# Reading an antibody interface with Sel1

The target is Sel1, a bacterial protein, possibly represented here by a single domain. Its binding site consists mainly of strands and loops.

Target sequence: MRVRNQSLLKEEHTMRTRKPIGTTARTGEICPDSGVWQPIGYSTTAPIAEGNRMPPYDGKAVTWKLIQYA

Starting antibody Fv: VH: QVQLKESGPGLVAPSQSLSITCTVSGFSLTSYNVNWVRQPPGKGLEWLGMIFTRGRTTYNSALKSRLSISKDNSKSQVFLKMNSLHTDDTARYYCARELDNAFDYWGQGTTLTVSS VL: DIQMTQSPASLSASVGETVTITCRASGNIIGLLAWYQQKQGKSPQLLVYYASSLADGVPSRFSGSGSGTQYSLKINSLQPEDFGSYYCQHGYSFSTTFGGGTKLEIK

The predicted pose of the binder on its target:
Amino acid sequence: MRVRNQSLLKEEHTMRTRKPIGTTARTGEICPDSGVWQPIGYSTTAPIAEGNRMPPYDGKAVTWKLIQYA
Amino acid sequence: QVQLKESGPGLVAPSQSLSITCTVSGFSLTSYNVNWVRQPPGKGLEWLGMIFTRGRTTYNSALKSRLSISKDNSKSQVFLKMNSLHTDDTARYYCARELDNAFDYWGQGTTLTVSS
Amino acid sequence: DIQMTQSPASLSASVGETVTITCRASGNIIGLLAWYQQKQGKSPQLLVYYASSLADGVPSRFSGSGSGTQYSLKINSLQPEDFGSYYCQHGYSFSTTFGGGTKLEIK
């Protein structure tokens, strides 16, 4: 069947495509891929699952970098 | 209207297996992780495991050998299976949606009693 | 695995009082902590996420605070509907844990 709805297309895309290591996301943005993330400028890391909003770091907005896949 | 609803057998004999279905509505299982939590009567909450949007699972390490979580995205259902039941597995079983590293919506729970 | 130590296990207080419940994590959870309220016979309800962010519809008399390994839930001016059980939960792994709970009872 040639027709795909957006839900099926999103699911297939998610299953087939991981964001590259080094991908960034700011506090408040949707986490694009499950993995271990690191705030830029810090040595701390956190495991964050796709679908969650990227958290603050100690109450402050930060940029997170994907360093390892989940 | 985000909703989750657990459905299970109610009463099961020791050594048998549990199967509980969580049916969700108002959100897609491809967009949110779902977690399973149980609560024995009069006791606290115990996390059991979760299923990621892409189908990977993680489990409470103490229970991992007996647990299996799966889902059917097209049916909006998440499944919990637990083998080799003991009377200590008597509890209310919940499924919950994950957002912001927390569980923002919970089902009403379904009670499992493990008794001969 | 990160363990959550919640205290006190039970607490008696009167309407109008201010109470504080605490959680200690066995390792740094960098503010990835949630608080839940559970009334007798009901499902848990999210109160706080990210240590200090109130969930939608939660009264402002609830507040969360803390960082690192130490976190608190404060309830100002207790109301009759605030009595019940409270749980913390860390979100700092794909394998999460709840605190042991605090039963808040009317004095």

Antibody residues are marked VH or VL, unmarked residues belong to Sel1, and numbering is sequential along each chain. Every structure and outcome here is computed, not measured.

## 1. VL position 94

Problem: VL F94 rests against G35, P47, I48, A49 and A70. With F to L at position 94, is predicted binding more or less avid than at the start?

Solution: Less avid. Leucine misses G35 and A70, suggesting that this broad patch needs the ring's reach. The starting design remains the current lead.

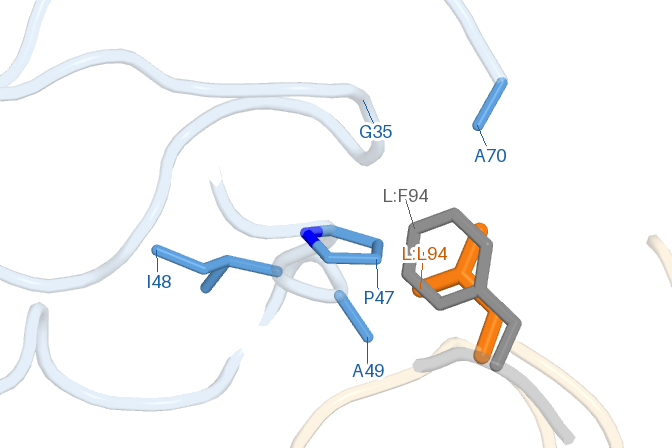
VL F (gray) to L (orange) at position 94, with target G35, P47, I48, A49 and A70 in blue. Only one of the repeated predictions is pictured each time, with dashes for its possible hydrogen bonds; the discussion ignores those that don't recur across predictions.

## 2. VH position 54

Problem: VH R54 salt-bridges D33, hydrogen-bonds to the T17 backbone and touches the like-charged R18. Can you tell whether binding to Sel1 gets worse or better with R to W at position 54?

Solution: Worse, the prediction says. Tryptophan contacts only H13. The lost polar bonds probably outweigh any relief from repulsion.

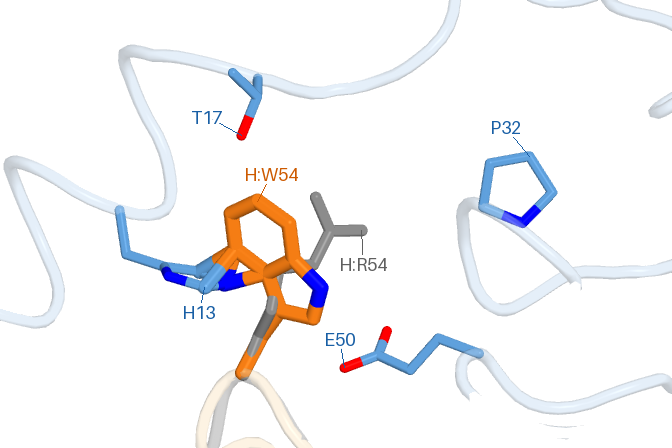
VH R to W at position 54 near H13, T17, P32 and E50, with the old binder overlaid on the new pose.

## 3. VL positions 30 and 92

Problem: VL I30 touches Y57, while VL Y92 contacts A46 and P47 and hydrogen-bonds to the T45 backbone. Can we make I to N at position 30 and Y to F at position 92 without losing binding?

Solution: No, predicted binding drops sharply, and the antibody cannot be placed reliably. Losing either the hydrophobic contact or the tyrosine hydroxyl could be responsible.

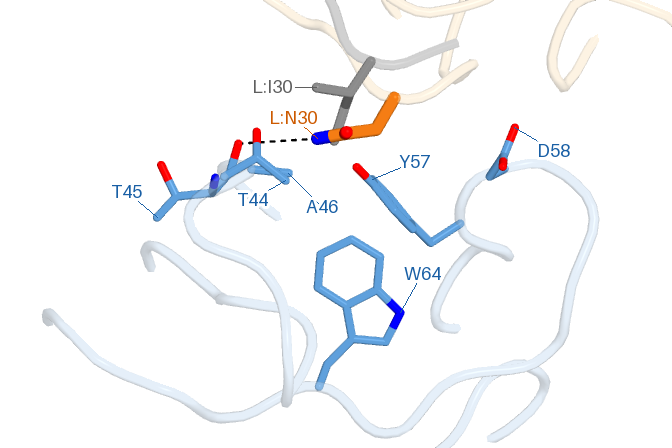
VL I to N at position 30, with T45, A46 and Y57.

## 4. VH positions 56 and 98

Problem: VH R56 grazes A70, and VH E98 hydrogen-bonds to N52. Do R to F at position 56 and E to T at position 98 hold Sel1 more firmly?

Solution: No, about as firmly in the prediction. Phenylalanine settles against A70, threonine loses the N52 bond, and the antibody shifts. Gains and losses may cancel, and neither mutation is kept.

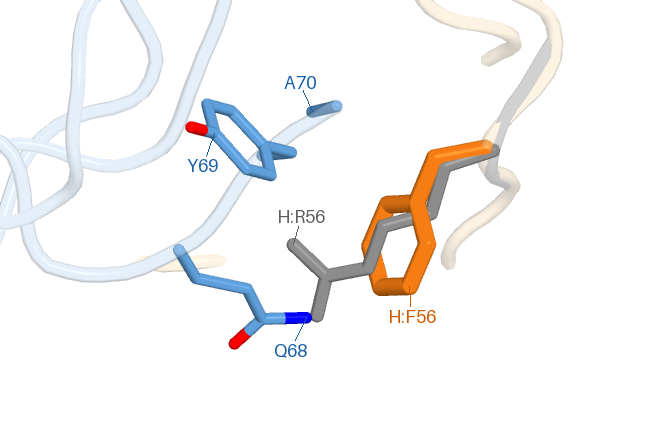
VH R to F at position 56 near Q68, Y69 and A70, with the old binder overlaid on the new pose.

## 5. VL position 30

Problem: VL I30 leans on Y57. Does a variant with only I to H at position 30 bind more or less avidly?

Solution: Far less avidly, by prediction, with no dependable binding geometry. Histidine and asparagine are both more polar than isoleucine, so a hydrophobic contact may matter here.

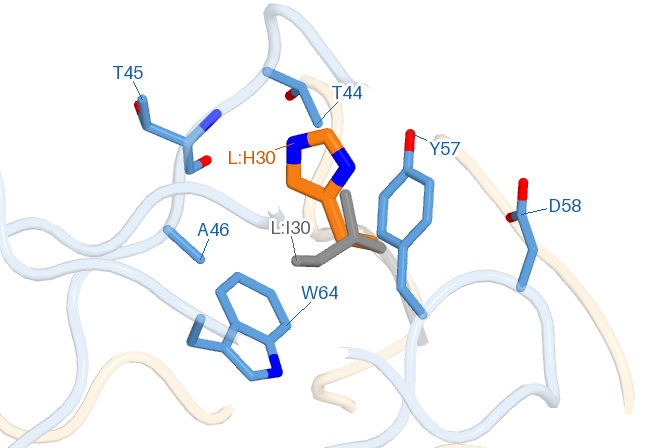
VL I to H at position 30, with T45, Y57 and W64.

## 6. VH position 52

Problem: VH F52 lies against S34 and A49. Does binding get worse or better with F to V at position 52?

Solution: Better, as computed. Valine contacts E50 instead, and its smaller size may let the loop sit more comfortably. This variant becomes the current lead.

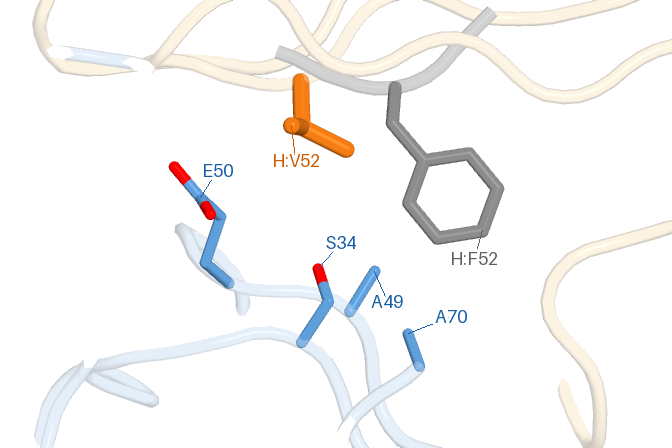
VH F to V at position 52, with S34, A49 and E50.

## 7. VH position 101

Problem: VH N101 touches N52 and bonds to it through its own backbone. Can we order N to W at position 101 without risking binding?

Solution: No, expected binding falls steeply. Tryptophan adds contacts with I48 and P55 and a hydrogen bond to the R53 backbone, but VH D100 loses its backbone bond to N52. The bulky ring may distort the loop.

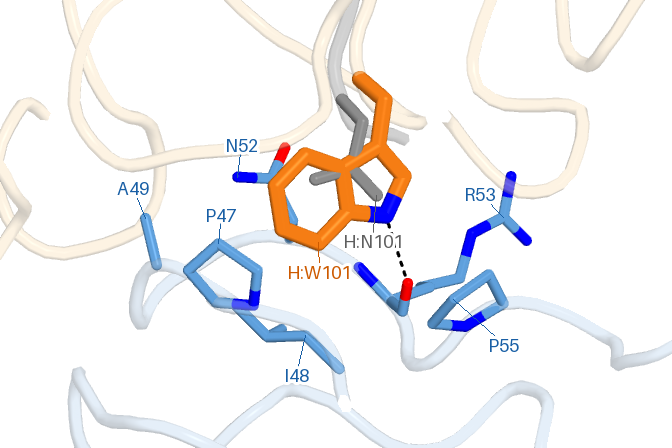
VH N to W at position 101, with I48, N52, R53 and P55.

## 8. VL position 50

Problem: VL Y50 covers P55 and P56 and hydrogen-bonds to the R53 backbone. Does Y to Q at position 50 give a firmer hold?

Solution: No, the modelled hold is about the same. Glutamine only brushes the prolines, so the tyrosine's contacts seem dispensable. The current lead is unchanged.

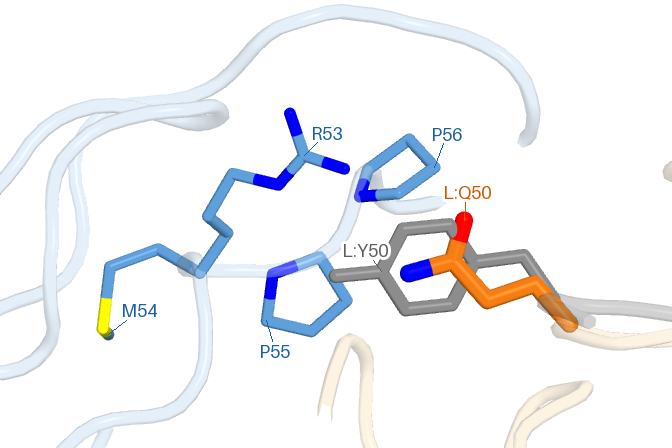
VL Y to Q at position 50, with R53, P55 and P56.

## 9. VL position 32

Problem: VL L32 sits against P55. Is binding more or less avid with L to W at position 32?

Solution: Much less avid, as modelled. Tryptophan meets I48 instead, probably because it is too large for the space beside P55.

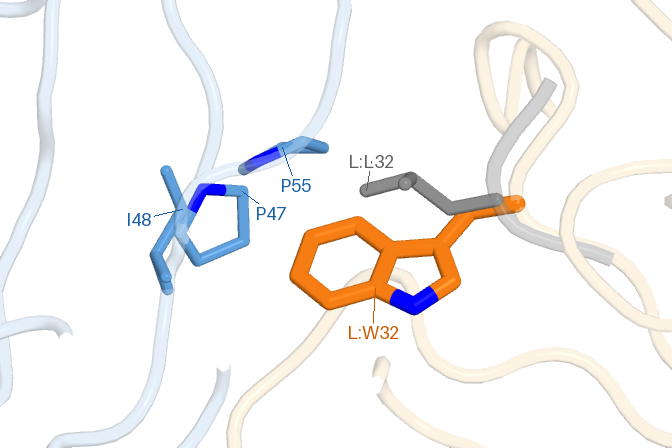
VL L to W at position 32, with P47, I48 and P55.

## 10. VH position 54

Problem: In the current lead, VH R54 salt-bridges both D33 and E50 and bonds to the T17 backbone. Is R to W at position 54 worse or better in this setting?

Solution: Predicted binding is worse again. Tryptophan still touches T14 and E50 but forms none of those bonds, which points to a need for arginine's charge and hydrogen bonding.

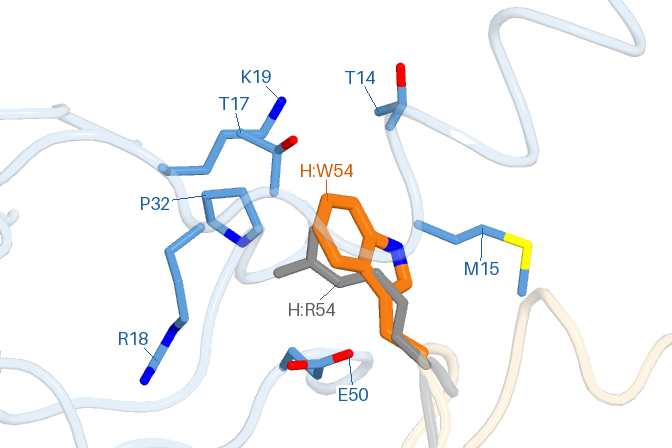
VH R to W at position 54, with T14, T17, R18 and E50.

## 11. VH positions 33 and 101

Problem: VH N33 hydrogen-bonds to the E50 backbone, and VH N101 engages N52. Can we make N to Y at position 33 and N to D at position 101 without losing binding?

Solution: No, computed binding drops greatly, and no trustworthy arrangement emerges. Added bulk or a buried charge could be the cause, but this variant cannot separate them.

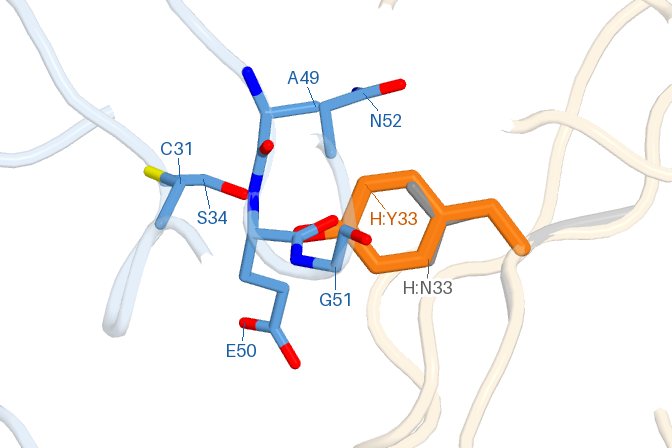
VH N to Y at position 33 near E50, G51 and N52, with the variant overlaid on the earlier pose.

## 12. VL position 32

Problem: VL L32 reaches P55. Does the more conservative L to V at position 32 leave Sel1 bound more firmly?

Solution: No, less firmly in the prediction. Valine makes no steady contact, and VL Y92 loses its bond to T45. Valine appears too short.

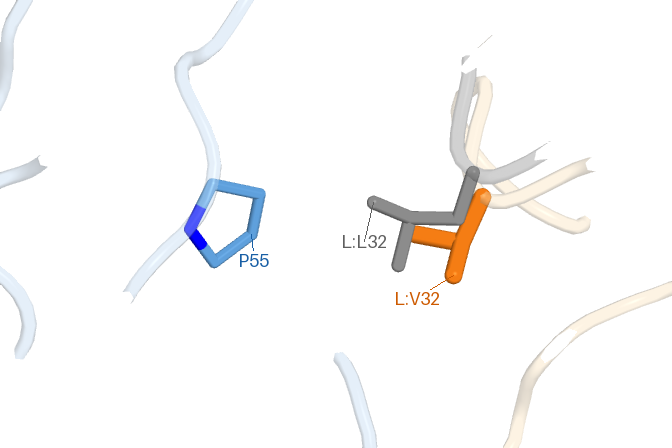
VL L to V at position 32, with P55.

## 13. VH position 101

Problem: VH N101 lies against N52. Does the variant with N to Q at position 101 bind less or more avidly than the current lead?

Solution: More avidly, by prediction. Glutamine keeps the N52 contacts and hydrogen-bonds to the R53 backbone. Tryptophan makes that bond too, so the benefit probably lies in reaching it without crowding. This variant becomes the current lead.

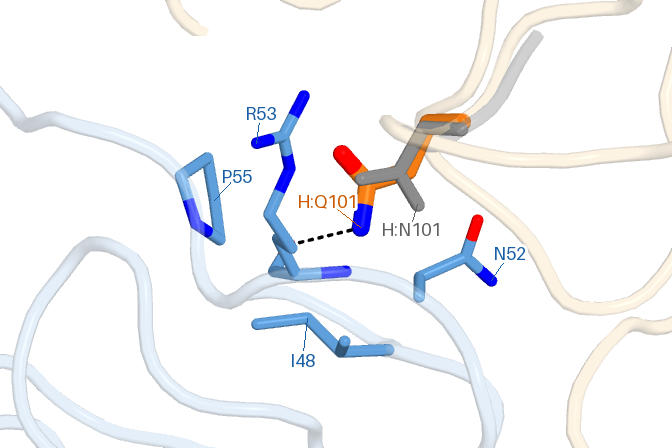
VH N to Q at position 101, with N52 and R53.

## 14. VH positions 99 and 100

Problem: VH L99 touches R53, and VH D100 salt-bridges it. Does binding get worse or better with L to R at position 99 and D to S at position 100?

Solution: Better, as computed, and both mutations are kept. Arginine contacts target I30 and R53 and hydrogen-bonds to the G51 backbone, while serine retains the backbone bond to N52. The new contacts may outweigh the lost salt bridge and nearby like charge, though neither mutation can be credited alone.

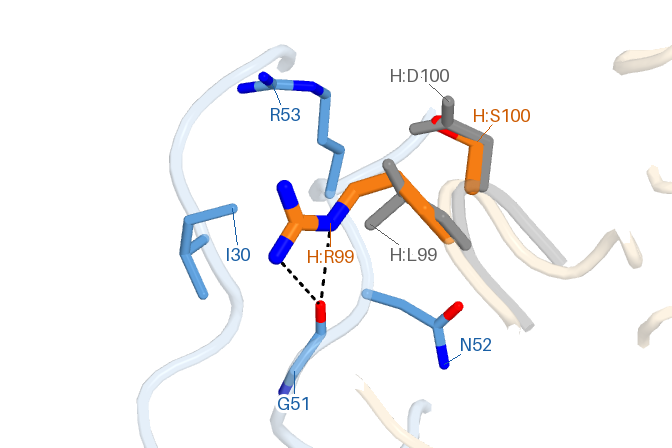
VH L to R at position 99 and D to S at position 100, with target I30, G51, N52 and R53.

## 15. VL position 93

Problem: VL S93 skims P47. Can we order S to G at position 93 without sacrificing binding?

Solution: Yes, predicted binding holds steady. Glycine forms a backbone-to-backbone hydrogen bond with P47, perhaps offset by added flexibility. The mutation is not kept.

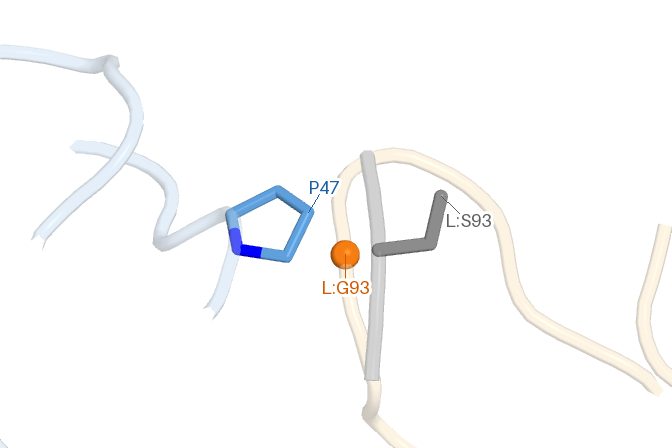
VL S to G at position 93, with P47.

## What Sel1 wants from a binder

The best design carries VH V52, R99, S100 and Q101, and is predicted to bind far better than the start.

Final sequence: VH: QVQLKESGPGLVAPSQSLSITCTVSGFSLTSYNVNWVRQPPGKGLEWLGMIVTRGRTTYNSALKSRLSISKDNSKSQVFLKMNSLHTDDTARYYCARERSQAFDYWGQGTTLTVSS VL: DIQMTQSPASLSASVGETVTITCRASGNIIGLLAWYQQKQGKSPQLLVYYASSLADGVPSRFSGSGSGTQYSLKINSLQPEDFGSYYCQHGYSFSTTFGGGTKLEIK

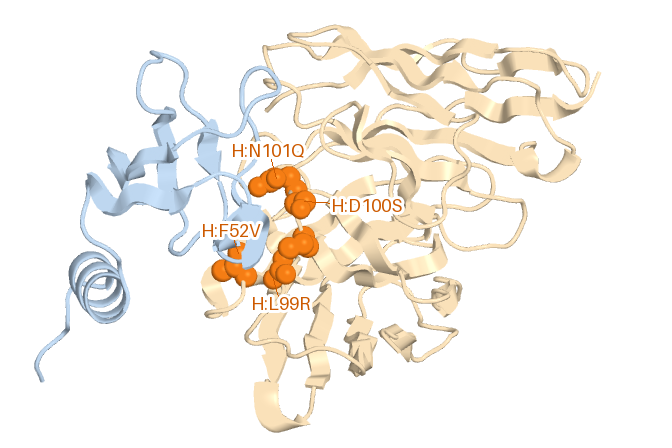
The final complex, with Sel1 pale blue, the antibody pale orange and mutated side chains as orange spheres.

In VH, the predictions favor mostly polar contacts: R54 facing target D33 and E50, and a slender Q101 along target N52 and R53, accompanied by the VH R99 and S100 pair. They also prefer compact valine at VH 52.

In VL, they favor well-fitted hydrophobic side chains: I30 against target Y57, L32 against target P55, and aromatic F94 across the patch around target P47. VL 50 and 93 appear more tolerant.

They argue against tryptophan at VH 54, VH 101 or VL 32, polar replacements at VL 30, and smaller side chains at VL 32 or 94.